Q: A tryptophan sits on a strand at the binding site of this WYL domain-containing protein from an Acidobacteriota bacterium. The binder is a nanobody, and both chains are numbered sequentially.

Target, possibly a single domain: MVDAMELQSACDASLRFAIENKRLVCFLYNSKWRVAEPHDYGVKHGASRLLVYQVRGESSGIVRGWKLLDTAKIDQLAVLEATFRGTRGRPDQHHIHWDELFARVR

Starting nanobody: EVQLLESGGGLVQAGDSLRLSCAASGRTSSINIIGWFRQAPGKEREFVAAIGWSSGTTYYADSVKGRFTISRDNAKNTVYLQMNSLKPEDTAIYYCAALLVRFIDLQVDAGFYAYWGQGTQVTVSS

Backbone model:
């Protein structure tokens, strides 16, 4: 079994900070820029993953909604000054079972 | 990561000109837009001007249009803000910032800029 600490994302500190401070993040994922609310960060199915609510996505169409991302595929992550309100519902209504939870927005 | 360094601020008289520079380093290929913002004491940070890093497309706040010109020298990874006909109300700390995301109309919104310089003071006396 791989130690959960060994599965922390390369952007671990930035993700924890953004989640704790309810800050938006921007990043490349599958060669496209995204802006999202980071909600949960941890280990699921043997990999470091990030649950976000995407608020901006590709060029003209707004692609809003929940995405579960592989943090190894996140590139150029930056924490923005813009903030969000926090969780979008009760935590138990957005049921992602995490093998190890590193951070969760309130 | 992108690092930004402003220079060229100072104390001038109304009607004078100044040129600010914003030197970018690090992962500069990631930059979509370089923007200038300013913040006067007790006020919110406001958009001044922006330029597309690759496109060269320029954007100006109404309050500076016709007086300020933004330009770029991509060989030097540097953006310039030429400020002419300066007024006391132009007094502020001027910040350059980098927008990475490729979305419409975000160039005026400071909250979406990922990287910021330390700021350079411009003071215009009457």

How do they meet?

A: The binder's CDR3 loop lies against that tryptophan, target W33, while CDR1 and the framework reach nearby acidic residues. All structures and binding effects here are model predictions, not experimental findings. Each round mutates the template, the best design so far, and only a variant that improves on it carries its mutations forward.

Q: What happens with R27H in CDR1 plus V101I and F103M in CDR3?

A: Predicted affinity falls. In the template, R27 forms a salt bridge with target D75, V101 rests on target C26 and W33, and F103 spans target W33, V35 and R56 through E58. The variant has no reliable pose, so its contacts are unknown. Losing a charge and an aromatic ring could both matter.

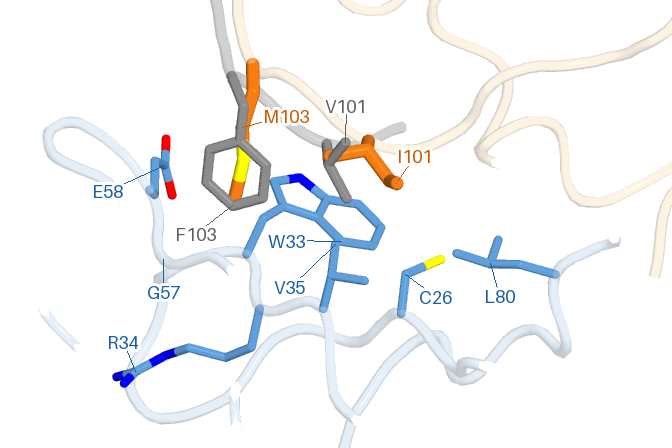
F103M and V101I near target C26, W33 and V35, with old side chains gray, new ones orange and target residues blue. Dashes in these pictures mark polar contacts in a single prediction; only those that persist from model to model count as bonds in the text.

Q: And F103V with G111K, both in CDR3?

A: The variant is predicted to bind worse, and its placement is uncertain. Valine probably covers less of the target than F103 does. G111 makes a backbone hydrogen bond with target A82, but lysine's effect there is unknown.

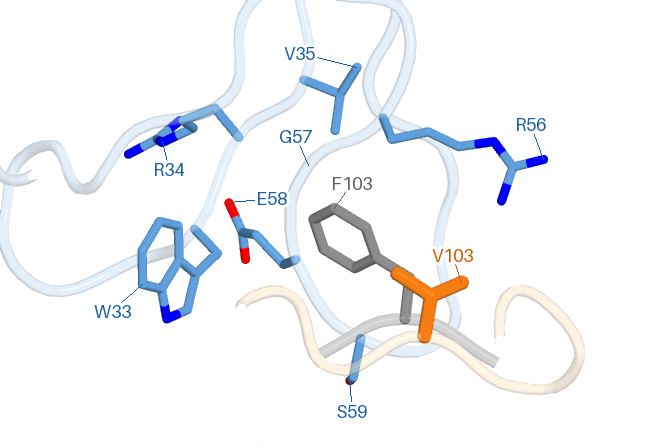
F103V overlaid on the template's pose, near target W33, V35 and R56.

Q: How do R27K, L100P and I104S fare?

A: Computed binding goes down, with no dependable pose. Lysine keeps the charge facing target D75 but changes its geometry. Proline may distort CDR3 where L100 leans on target W33, while I104 only grazes target R56.

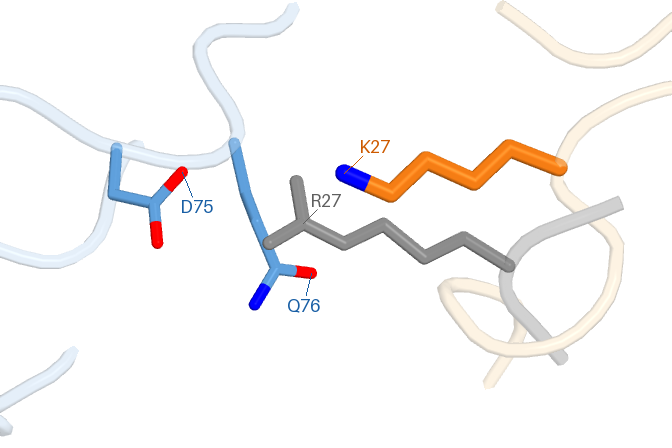
R27K beside target D75 and Q76.

Q: What about R27N, V101L and, later in CDR3, A114H?

A: This is expected to be a much weaker binder. Asparagine cannot form the salt bridge with target D75, and histidine may crowd target C26, A78 and L80, which A114 just reaches. Without a trustworthy pose, neither effect can be separated from that of V101L.

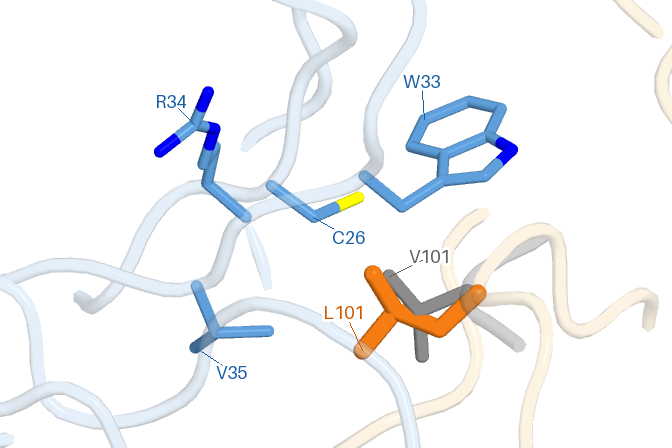
V101L overlaid on the template's pose, near target C26, W33 and V35.

Q: What do G111D and Y113V do to CDR3?

A: They are predicted to destabilize the complex substantially, leaving its arrangement unresolved. Aspartate would put negative charge near target E81, a plausible repulsion. Y113 only brushes target L80, though it might help shape the loop.

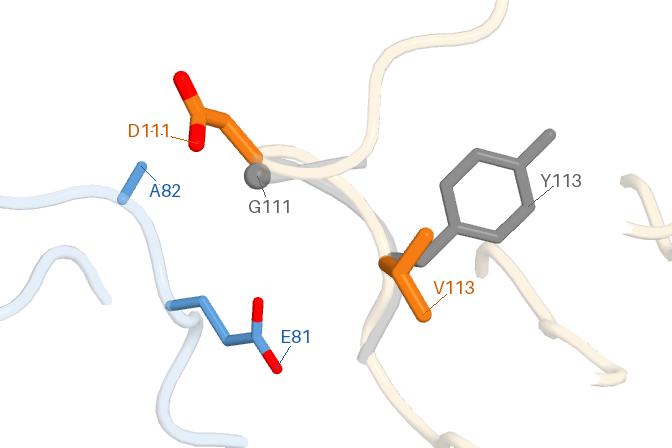
G111D and Y113V overlaid on the template's pose, with target E81 and A82.

Q: Suppose S30G in CDR1 joins F112I and Y115R in CDR3?

A: Predicted affinity falls sharply, and no clear pose emerges. Glycine lacks the hydroxyl that S30 can offer in its hydrogen bond with target Q76. Two aromatic rings also go: F112 lightly meets target L24, V35 and L80, and Y115 skims target L77 and A78.

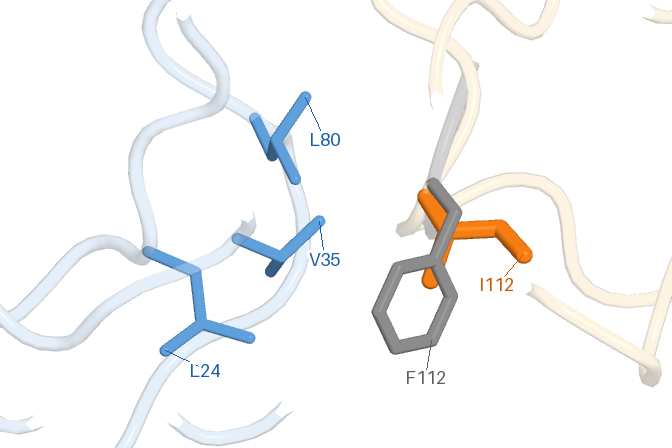
F112I near target L24, V35 and L80.

Q: What comes of the adjacent CDR3 mutations L100A, V101F and R102Y?

A: Computed binding goes down steeply. All three original residues meet target W33, R102 only faintly. Alanine offers less hydrophobic surface and the other two add rings, but the pose is too uncertain to show which change matters.

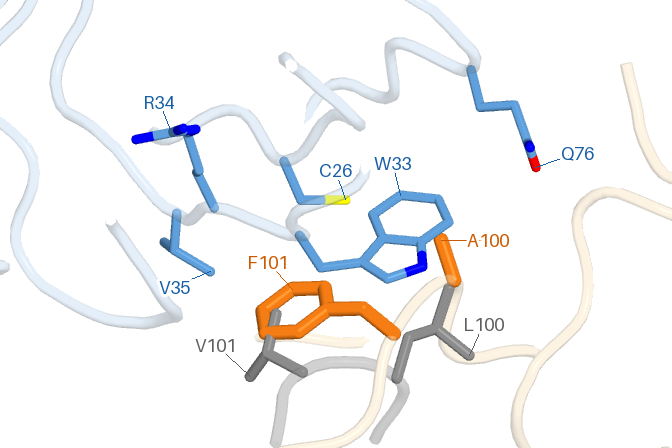
V101F and L100A near target C26, W33 and V35.

Q: And the combination F103L, G111E and Y115A?

A: It is predicted to bind far worse, with no settled placement. Leucine lacks the flat face F103 lays across the target, glutamate may repel target E81, and alanine removes the ring near target A78.

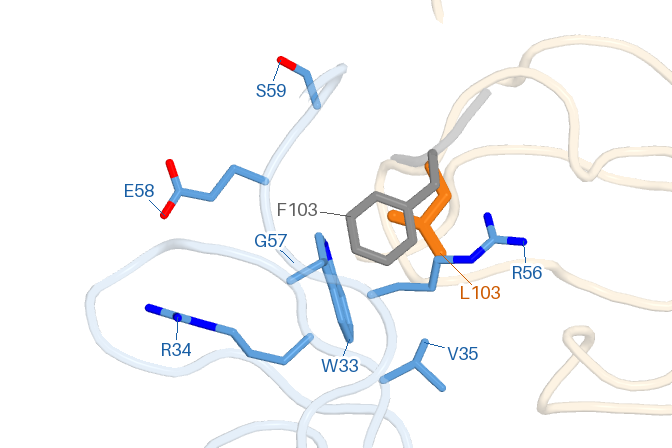
F103L overlaid on the template's pose, near target W33, V35 and R56.

Q: How about L100S with G111L?

A: A much weaker binder is expected. Polar serine is probably a poor substitute for leucine against target W33. Leucine at 111 might disturb the backbone bond to target A82, but there is no credible pose to check.

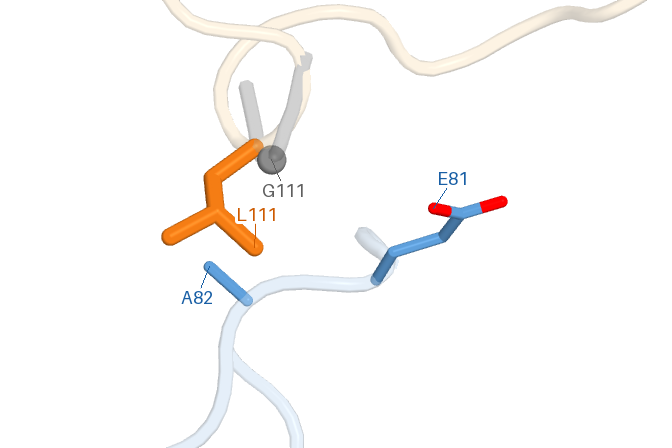
G111L overlaid on the template's pose, beside target E81 and A82.

Q: What is the result of L106I and A114S in CDR3?

A: Predicted affinity falls a long way, and the pose becomes unreliable. L106 hardly reaches target R56, and A114 has only glancing contact around target C26, A78 and L80. Such light contacts do not explain so large a loss.

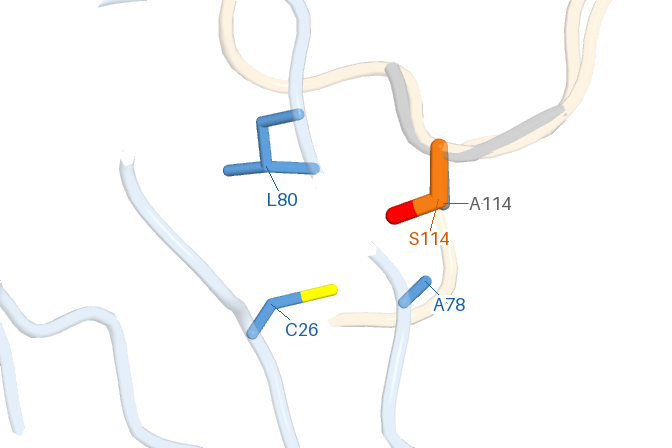
A114S overlaid on the template's pose, near target C26, A78 and L80.

Q: And T57S in CDR2 with F112Y in CDR3?

A: Computed binding goes up, and this becomes the template. Y112 packs against target L24, which phenylalanine only grazed, and G111 gains a backbone hydrogen bond with target E81. Position 57 has no lasting target contact before or after. Tyrosine may seat the loop more snugly, though the two mutations are not tested apart.

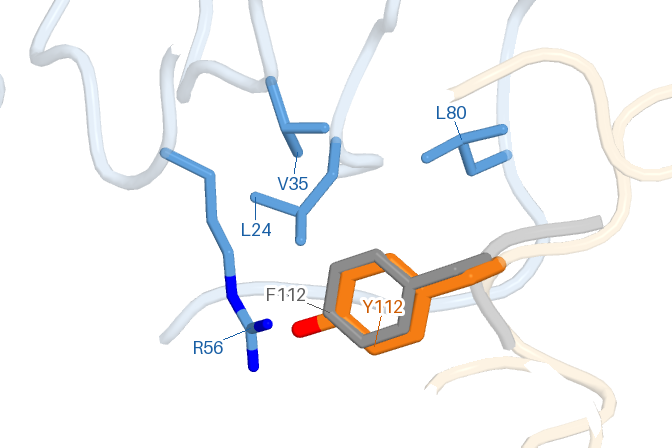
F112Y near target L24, V35, R56 and L80.

Q: What follows from F103Y and Y113F?

A: The pair is predicted to destabilize the complex greatly, and the binder's position is uncertain. An added hydroxyl may not fit where F103 lies against target V35 and R56 through E58. Removing one from Y113, which scarcely meets target L80, could affect the loop itself.

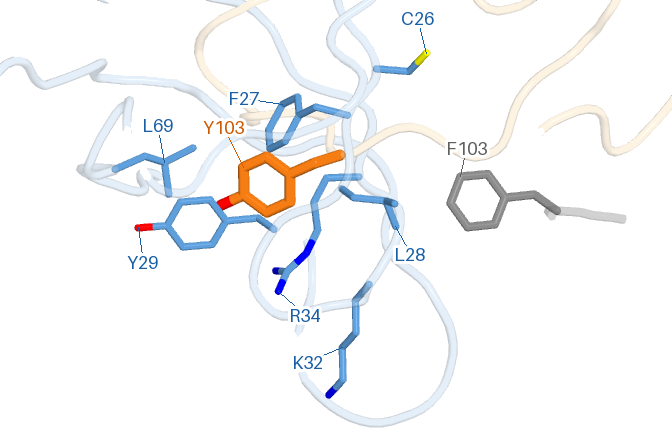
F103Y overlaid on the template's pose, with target residues including C26, Y29, K32 and R34.

Q: What about V101F, R102K and G111R together?

A: This is expected to be a stronger binder, and all three carry forward. F101 keeps target C26 and W33 and extends to V35, suggesting that the ring fills this hydrophobic patch better. R111 retains the backbone bonds to target E81 and A82 and now packs against both, its charge plausibly suiting the glutamate. Y112 also gains target A82, while K102 and F103 no longer rest on target W33.

V101F also appears in an earlier losing variant, so its partners or the template evidently matter. Position 111, meanwhile, can accommodate a large side chain.

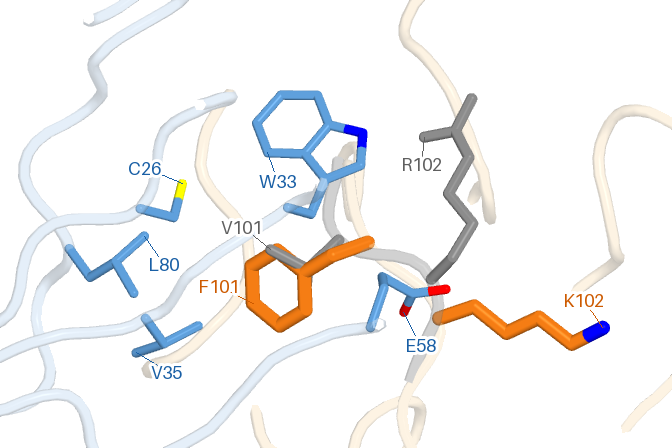
V101F and R102K near target C26, W33 and V35.

Q: How does the template respond to R27T and A114I?

A: Computed binding goes down heavily, with no dependable pose. Threonine cannot replace the salt bridge with target D75, and isoleucine may be too bulky beside target C26, A78 and L80.

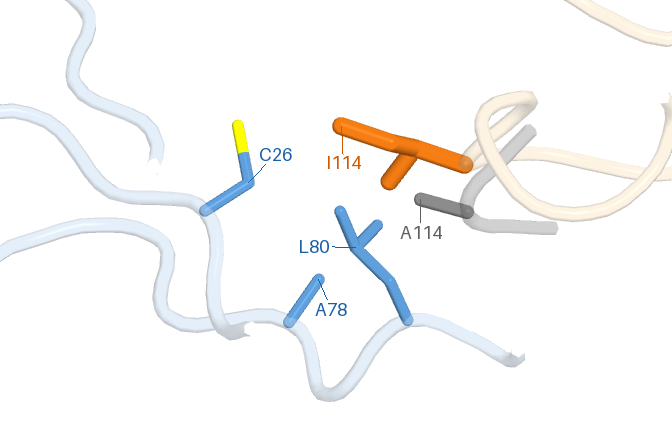
A114I near target C26, A78 and L80.

Q: And G52N in CDR2 with F101Y and I104T?

A: The variant is predicted to bind worse. Y101 meets the same target residues as F101, namely C26, W33 and V35, and positions 52 and 104 make no steady target contact either way. The contacts leave the loss unexplained, though a hydroxyl may be unwelcome on that hydrophobic patch.

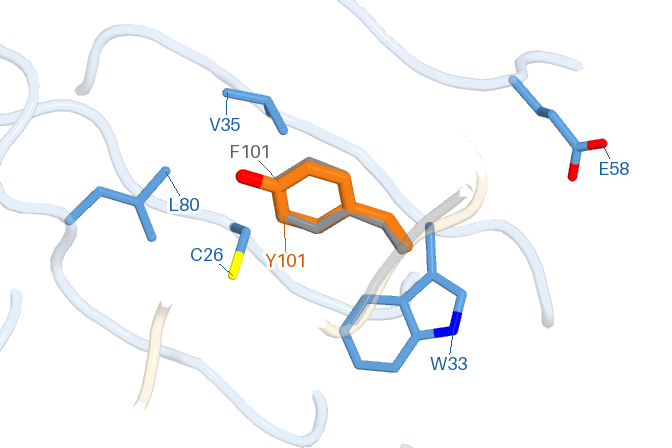
F101Y near target C26, W33 and V35.

Q: What happens with F103Y, Y112I and A114Y?

A: Predicted affinity falls markedly, and the pose is unresolved. Isoleucine removes the ring resting on target L24 and A82. Position 103 gains a hydroxyl near target V35, R56 and G57, and position 114 gains considerable bulk near target L80. Any of these could be responsible.

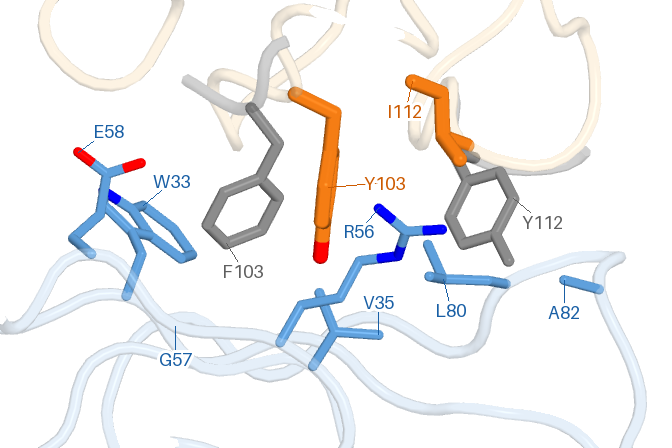
F103Y and Y112I overlaid on the template's pose, near target V35, R56, L80 and A82.

Q: What do S55R in CDR2 and Q107L in CDR3 bring?

A: They are predicted to stabilize the complex, and both join the template. Neither position holds a steady target contact before or after. Elsewhere, the binder's D105 gains a salt bridge with target R56 as L106 stops packing against it. The benefit may be indirect, through a shift in CDR3.

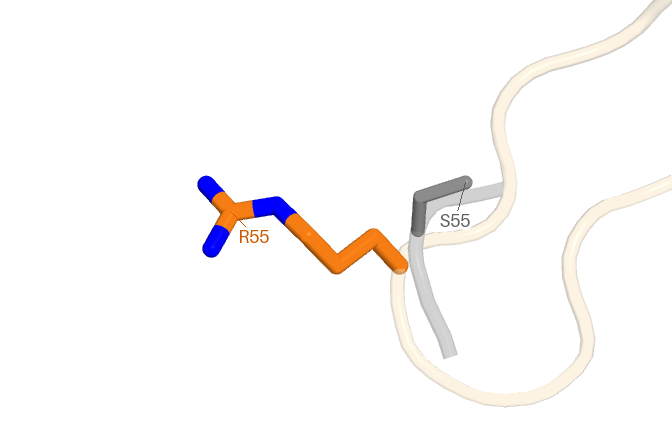
S55R, with no target residue close enough to be drawn.

Q: And S30T with R111E?

A: This is expected to be a far weaker binder. T30 still touches target Q76 but loses the hydrogen bond. E111 keeps the backbone bonds and packing with target E81 and A82, yet sets a negative charge beside a glutamate. The lost bond, repulsion or both could account for the drop.

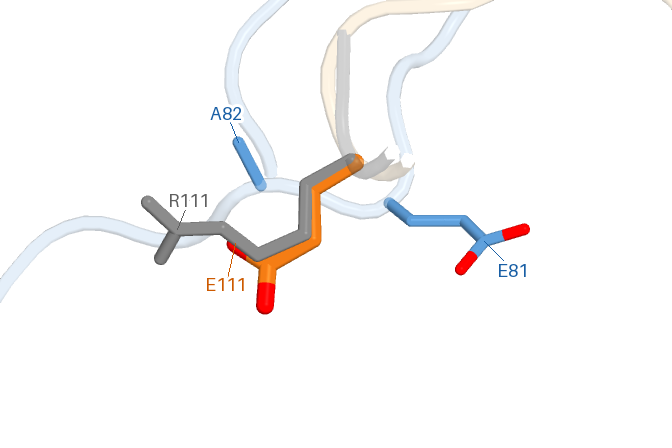
R111E beside target E81 and A82.

Q: Which design comes out best overall?

A: The one carrying S55R, T57S, V101F, R102K, Q107L, G111R and F112Y. It is predicted to bind far better than the starting nanobody, and its interface is modelled with confidence.

Final nanobody: EVQLLESGGGLVQAGDSLRLSCAASGRTSSINIIGWFRQAPGKEREFVAAIGWSRGSTYYADSVKGRFTISRDNAKNTVYLQMNSLKPEDTAIYYCAALLFKFIDLLVDARYYAYWGQGTQVTVSS

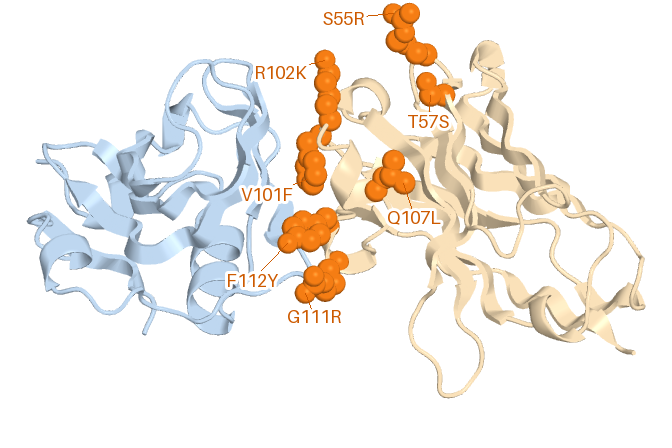
The final complex, with the target pale blue, the binder pale orange and side chains that differ from the start as orange spheres.

Q: What does this target want from a binder?

A: The predictions favor a hydrophobic CDR3 core. L100 packs against target W33 and adds a backbone hydrogen bond to it, F101 covers target C26, W33 and V35, and F103 lies across target V35 and R56 through E58. Tyrosine at 112 suits target L24 and A82.

Around that core, they favor complementary polar groups: R27 against target D75, S30 bonding to target Q76, framework R45 against target E81, and D105 against target R56. Arginine at 111 adds packing while keeping the backbone bonds to target E81 and A82.

The predictions argue against an acid at 111, loss of the ring at 112, and replacement of R27, S30, L100, F103 or the small A114. Because every round combines mutations, these are recurring patterns rather than isolated effects.